Designing a minibinder against ferrous iron transport protein A

Target, ferrous iron transport protein A from a Clostridia bacterium: MSINLALKYERPVRSSVYHAPNNKNYVVRDVPNISLLKSLGIRKNSQVYKKRTYRLGGPVLLVVDAREIALGKDIAEQIIVEEA

Starting design, a 94-residue minibinder: ESVRVSSVEVEIEYKGRKFLFRAAFEGGFVVVTIKYEEGGRLKELYFLAKESSEELNEYVESYRDIAPIIKALITPPKDKKDLRRALPKVIDEE

Modelled complex:
């Protein structure tokens, strides 16, 4: 018996970019109201690549439009993403 | 009433490499921009965090060889008389 077949529904998996798996592309679904994020190209429907979250509460390292951007934990936890 | 530096930009030579550092402050957040040449190409790094956050300090420390310079730029002086003591001696002089 496979219970995992019920998880084949088209249900987007959302998580903060802070907790999301490393080394994957994501689509941003929600962002905090921080104007500096938009100027860095991080906004609703942006595509971002997550390199890593640094250990022990460190920042998240993203690539956006070929720019390398580090986001502090407090900010990264408020950015909601889905796997692209 | 807050004393707030909206942006600071400094060019520094450290271990034979030139770095352009910019710190811009807005709404309790800071973006640190680091521009430098590597292999003939201009590199740009951006770091966005809350001011004086532990994460900001941890990120700066990850750039071991230039961390003291970055920390001086992103740590606003608490006293105007202490400004000359807060900057590392490797920051480009006037």

The site includes a target strand running from R67 to L71, a hydrophobic patch beside it (I34, L36, L37, L40, I75), and a rim formed by Y54 to P59 and G72 to D74. In the starting design, the binder's fourth strand pairs with the target's through backbone hydrogen bonds from Y46 and L48, while its sheet covers the patch. All structures here are models, and every verdict on binding is a prediction drawn from the modeled interface, not a measurement. Each candidate is built on the best design so far and compared with it. Residues belong to the binder unless marked as the target's.

The first candidate is E44Q+F47V. E44 only grazes target E68, while F47 rests on target A70. The calculation disfavors the pair, and it is dropped. No reliable pose emerges. Valine may be too short to cover the target strand as the ring does, though the two swaps cannot be separated.

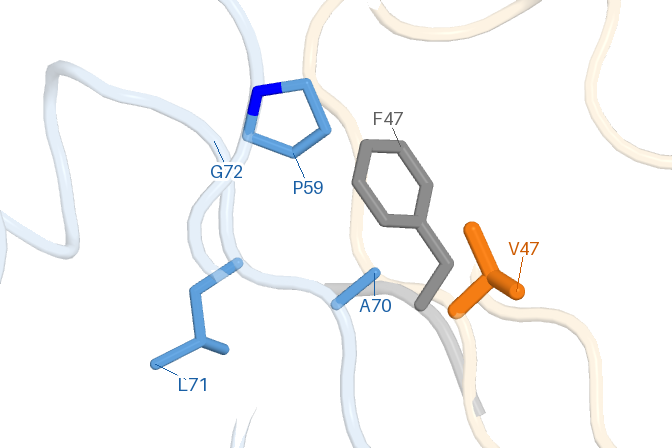
F47V beside target P59, A70, L71 and G72, with the old side chain in gray, the new one in orange and target residues in blue. Throughout, dashed lines are the polar contacts of just the one model drawn; the discussion ignores those that don't recur across predictions.

In E26N+F29I, E26 starts out hydrogen-bonded to target S35 and lying against target L36, and F29 sits on target I34 and I75. This candidate is expected to be a weaker binder and is set aside. The model cannot place it with confidence. Both side chains become smaller, so either might fall short of its partners.

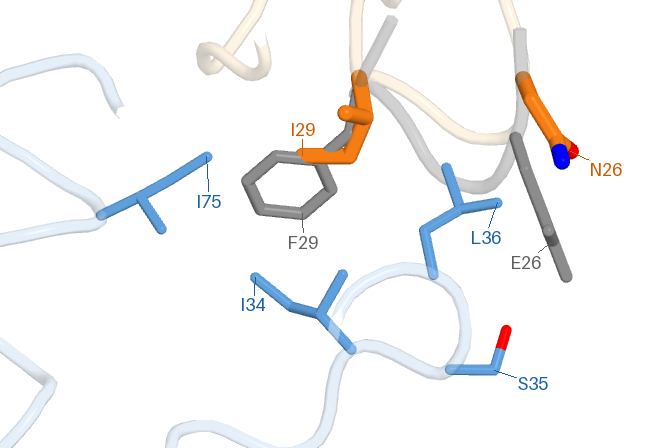
F29I and E26N with target I34, S35, L36 and I75.

L45H+V60L changes a fourth-strand residue and a first-helix residue, neither in steady contact with the target. The prediction is essentially unchanged, and the starting design stays. H45 just brushes target E68 and L60 makes no lasting contact, which fits the lack of effect.

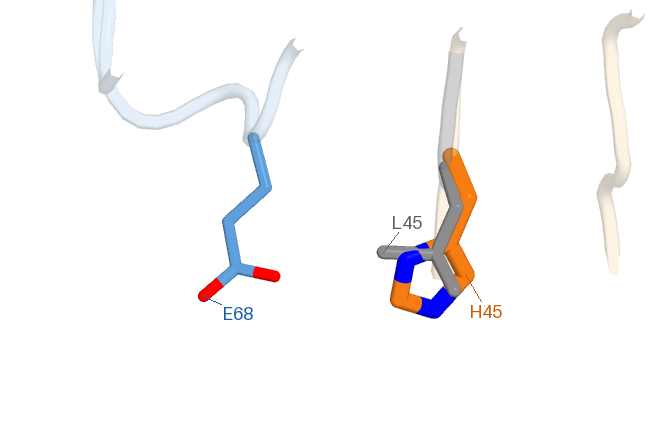
L45H next to target E68.

F29Y+E58M alters the ring lying on target I34 and I75, along with a first-helix glutamate that has no stable contact. The calculation favors it, and it becomes the best design so far. Y29 keeps the same partners, M58 settles against target G58, and E55 gains a hydrogen bond to the backbone of target K73. Methionine's flexible, nonpolar chain plausibly suits the exposed backbone of a glycine, but either swap could be responsible.

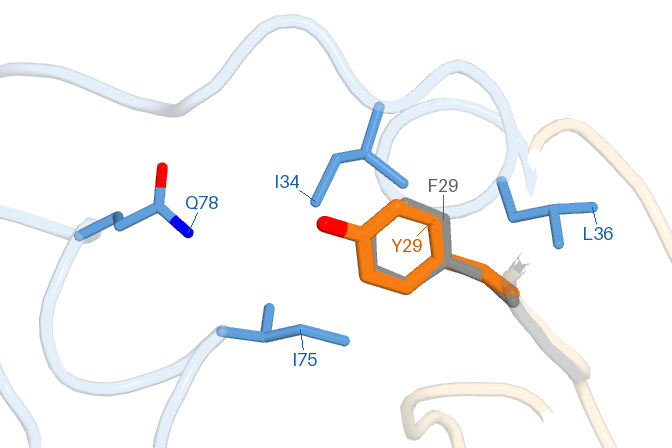
F29Y among target I34, L36, I75 and Q78.

The next candidate is E26S+F47G+Y59V. E26 meets target S35 and L36, F47 covers target P59 and A70, and Y59 touches target L61 and A70. It is strongly disfavored and discarded. There is no dependable model of the complex. Removing two rings around target A70 and shortening E26 probably strips away too much contact surface at once.

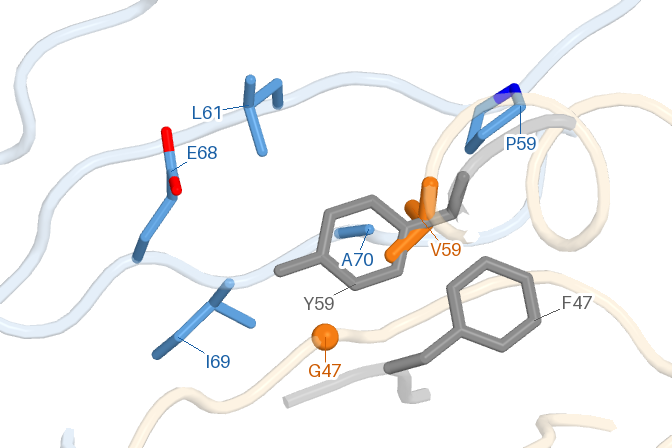
Y59V and F47G, laid onto the earlier design's pose, with target P59, L61, E68, I69 and A70.

L45H+Y59F revisits L45, which has no steady contact, and removes the hydroxyl from Y59, which lies on target L61 and A70. A stronger binder is expected, and both swaps are kept. H45 again only skims target E68, and F59 has no consistent contact in this model, so the contacts do not explain the gain. The earlier neutral result with L45H points toward Y59F without proving it.

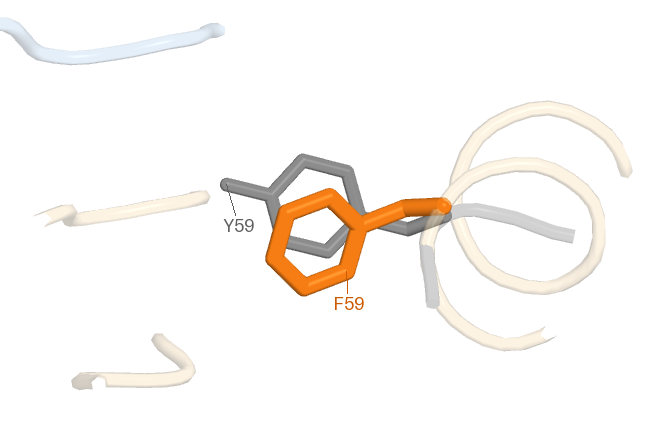
Y59F, with the old binder laid onto the new pose and no target residue close enough to draw.

E26Y+Y46D replaces the glutamate at target S35 and L36, and the tyrosine that lies across target L40, R67 and I69 while bonding to the backbone of target A70. The candidate is expected to be a much weaker binder and goes no further. Its pose is uncertain. Aspartate could in principle pair with target R67, but it likely leaves target L40 and I69 uncovered and puts a charge beside them. The bulkier Y26 may also contribute.

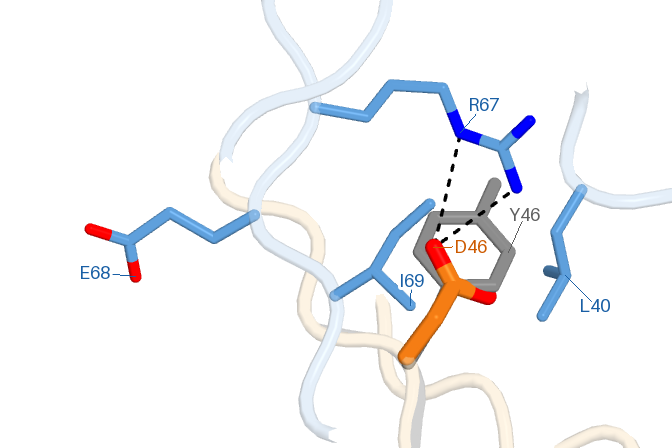
Y46D with target L40, R67, E68 and I69.

L48P+E55D changes the center of the site and its rim. L48 nestles among target L36, L37, L40, L71 and I75, with backbone bonds to target A70 and G72. E55 lies along target G58, P59 and G72 and bonds to the backbone of target K73. The calculation disfavors this pair heavily, so it is dropped. No convincing pose is found. Proline lacks an amide hydrogen and distorts strands, so it probably breaks the pairing with the target.

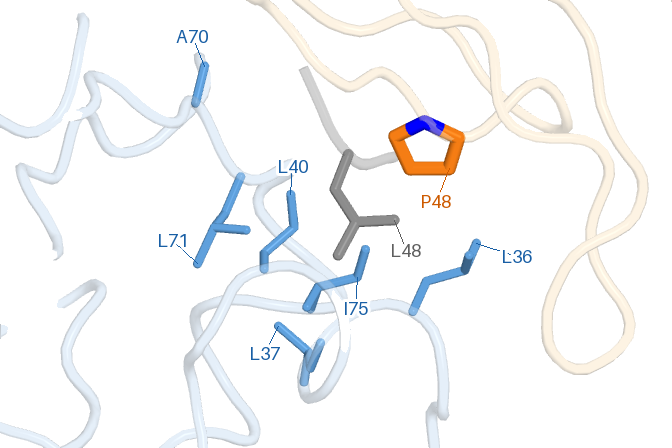
L48P, laid onto the earlier design's pose, with target L36, L37, L40, A70, L71 and I75.

L48I+E55D starts from those same contacts, the leucine in the hydrophobic patch and the glutamate on the rim. It is expected to be a weaker binder and is not kept. I48 retains all of leucine's partners and backbone bonds. D55 bonds to the backbone of target K73 and D74, but loses target G58 and P59 and sits near the like charge of target D74. The cost may lie there or in the fit of isoleucine's branched shape. Since E55D is shared with the previous candidate, proline appears much more damaging than isoleucine.

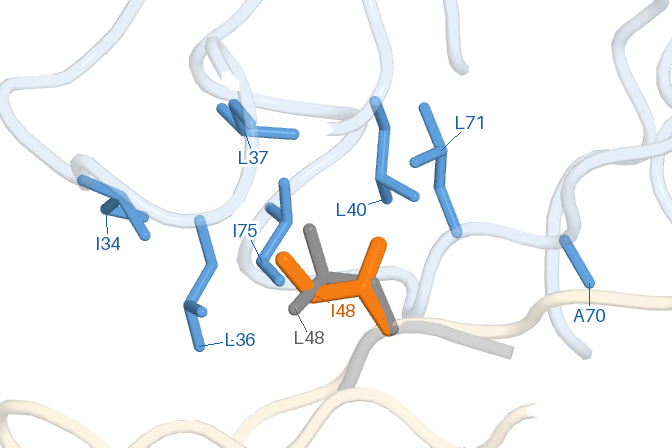
L48I surrounded by target I34, L36, L37, L40, A70, L71 and I75.

L48V+K50L pairs another swap of the leucine in the patch with one at K50, which lightly touches target D74 and I75. It is disfavored by a wide margin and set aside. The model finds no trustworthy placement. Valine may underfill the patch, and K50L also removes a positive charge near target D74.

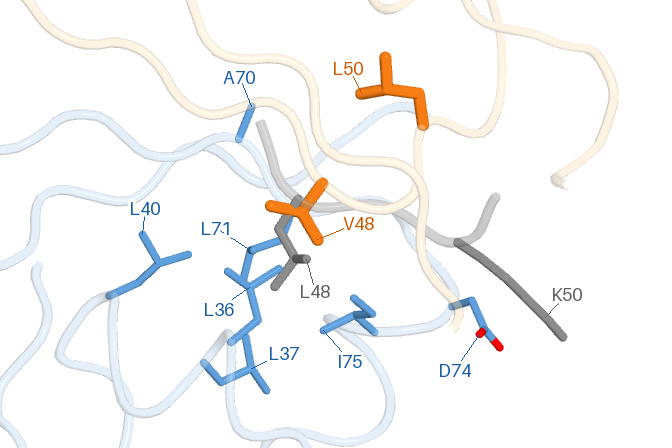
L48V and K50L with target L36, L37, L40, A70, L71, D74 and I75.

In A24V+D92G, the second-strand alanine barely reaches target L36, and the loop aspartate has no steady contact. The pair is favored and carried forward. V24 still only grazes target L36, and G92 makes no lasting contact. Valine generally suits a strand better than alanine, which might steady the sheet, but the contacts offer no explanation.

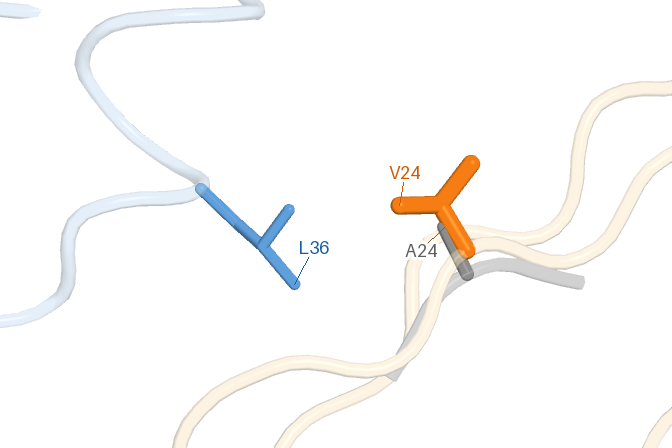
A24V beside target L36.

Y29F+A49G+E55Q comes next. Y29 rests on target I34 and I75, A49 brushes target I75, and E55 lies against target G72 and K73, bonding to the latter's backbone. The calculation sees little difference, and the best design so far stands. F29 keeps its partners, G49 skims target G72 and I75, and Q55 bonds instead to the backbone of target G57. K50 gains a salt bridge with target D74, while V31 loses target L40 and F47 loses target P59. These gains and losses may cancel.

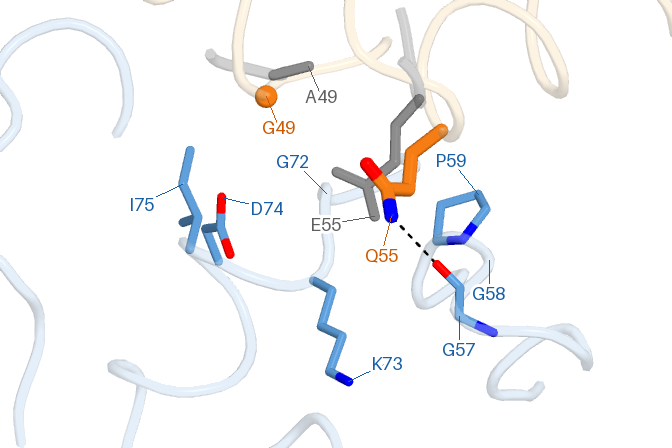
E55Q and A49G with target G57, G58, P59, G72, K73, D74 and I75.

V31L+A49G enlarges the third-strand valine on target L36 and L40 and again trims the alanine near target I75. This candidate is expected to be a stronger binder, and it becomes the best design so far. L31 has the same partners, and G49 lightly meets target G72 and I75. V24 now rests on target L36, Y29 hydrogen-bonds to target D74 and K50 leans on it, although F47 loses target P59. Leucine may fill the space over the patch better, but it is not tested without A49G.

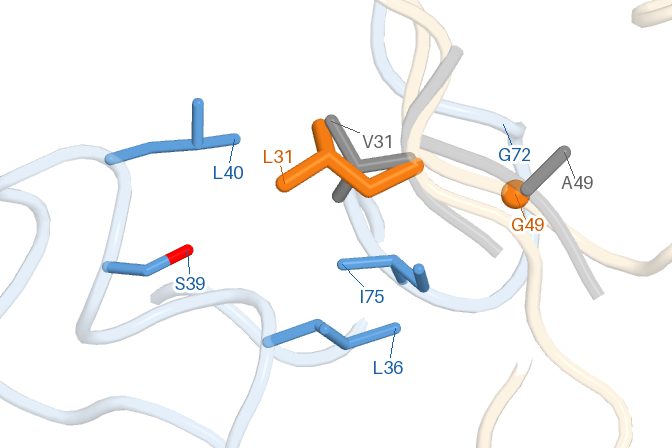
V31L and A49G with target L36, S39, L40, G72 and I75.

S62D+Y63F+I74V changes three helix residues, none in regular contact with the target. The calculation favors the set, and all three are kept. D62 lies against target Y54 and hydrogen-bonds to it, while F63 and V74 remain without steady contacts. E44 now meets target R67 and extends the backbone pairing to target E68, and F47 regains target P59. A carboxylate is a good partner for a tyrosine hydroxyl, making D62 a plausible contributor, though its effect is not isolated.

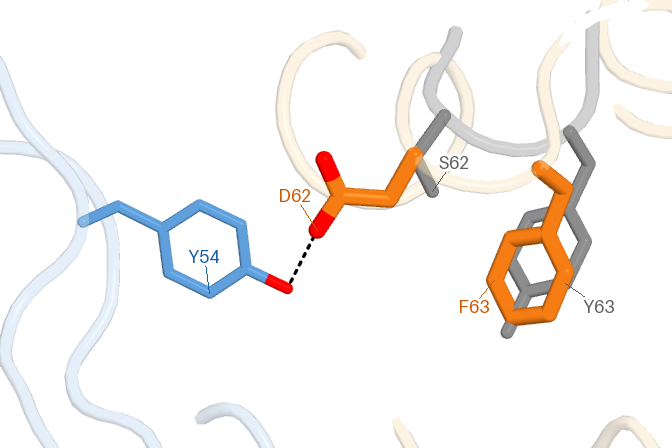
S62D and Y63F near target Y54.

Y29L+E55R+D62E changes three hydrogen-bonding residues. Y29 covers target I34 and I75 and bonds to target D74. E55 runs along the rim and bonds to the backbone of target K73, despite the nearby charge of target D74, and D62 bonds to target Y54. A far weaker binder is expected, and the candidate is dropped. L29 keeps the hydrophobic contacts but cannot make the bond, and E62 hardly touches target Y54. R55 bonds to the backbone of target G57 but brings its positive charge close to target K73. E44 also loses target R67 and F47 loses target P59. A new salt bridge from K50 to target D74 apparently cannot offset all this.

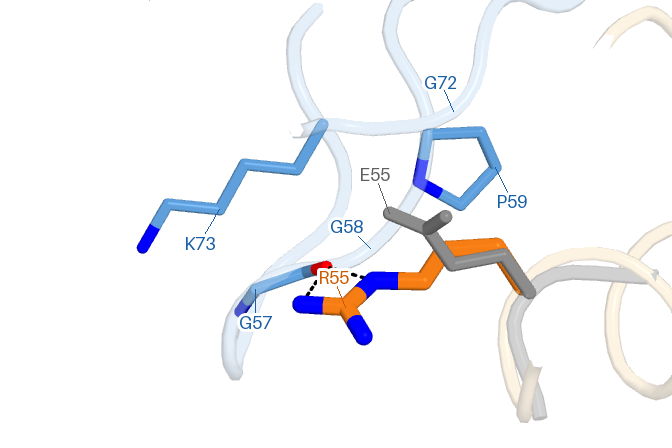
E55R with target G57, G58, P59, G72 and K73.

F47V+F59I replaces the ring on target P59 and A70 and the ring that now also rests on target A70. It is sharply disfavored and not retained. V47 barely reaches target A70, and I59 only brushes target Y54, P59 and A70. E44 loses its hold on target R67 and E68, and E55 slips off target G58. As with the earlier candidates that shrink these positions, smaller side chains seem unable to span the gap over the target's small alanine.

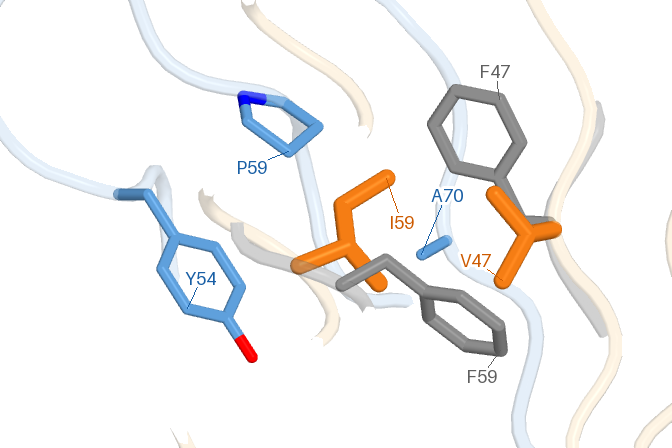
F59I and F47V with target Y54, P59 and A70.

R22K+T75E+E94Q changes a second-strand residue and two loop residues, all without steady target contacts. The expected binding is about the same, so the swaps are not adopted. The new side chains make no stable contacts either, consistent with positions outside the interface.

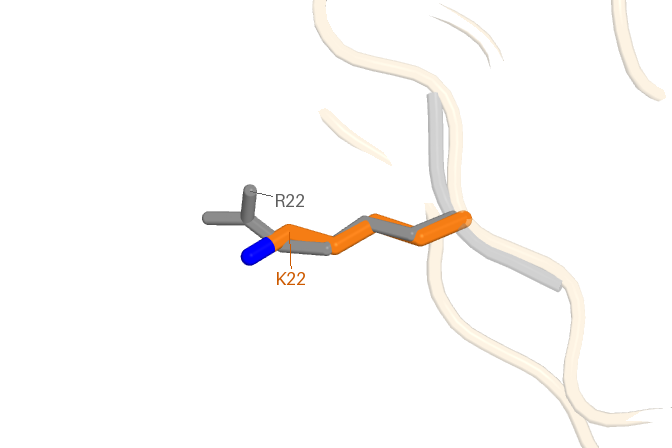
R22K, with no target residue close enough to draw.

The best design overall is the one reached with S62D+Y63F+I74V, which also carries A24V+F29Y+V31L+L45H+A49G+E58M+Y59F+D92G. It is expected to be a much stronger binder than the starting design, and its interface is modeled with confidence.

Final design: ESVRVSSVEVEIEYKGRKFLFRAVFEGGYVLVTIKYEEGGRLKEHYFLGKESSEELNMFVEDFRDIAPIIKALVTPPKDKKDLRRALPKVIGEE

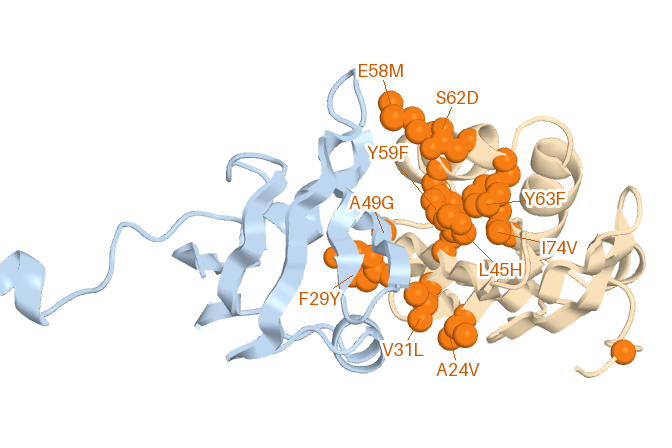
The whole final complex, with the target in pale blue, the binder in pale orange and side chains that differ from the start as orange spheres.

For this target, the predictions favor a binder strand that pairs with the backbone of target E68, A70 and G72 through positions 44, 46 and 48. They favor leucine at 48 in the hydrophobic patch, tyrosine at 46 across target L40, R67 and I69, and aromatic rings at 47 and 59 over target A70. The rest of the patch is covered by V24, L31 and an aromatic residue at 29, where tyrosine can also reach target D74. Around the edge, the favored design has E26 at target S35, M58 on target G58 and P59, D62 at target Y54, and E55 on the rim, where glutamine also appears tolerated.

The predictions argue against proline in the pairing strand, isoleucine or valine at 48, aspartate at 46, nonaromatic residues at 29, 47 or 59, aspartate or arginine at 55, and replacing E26. Every candidate changes several residues, so these preferences are inferred from combinations of swaps.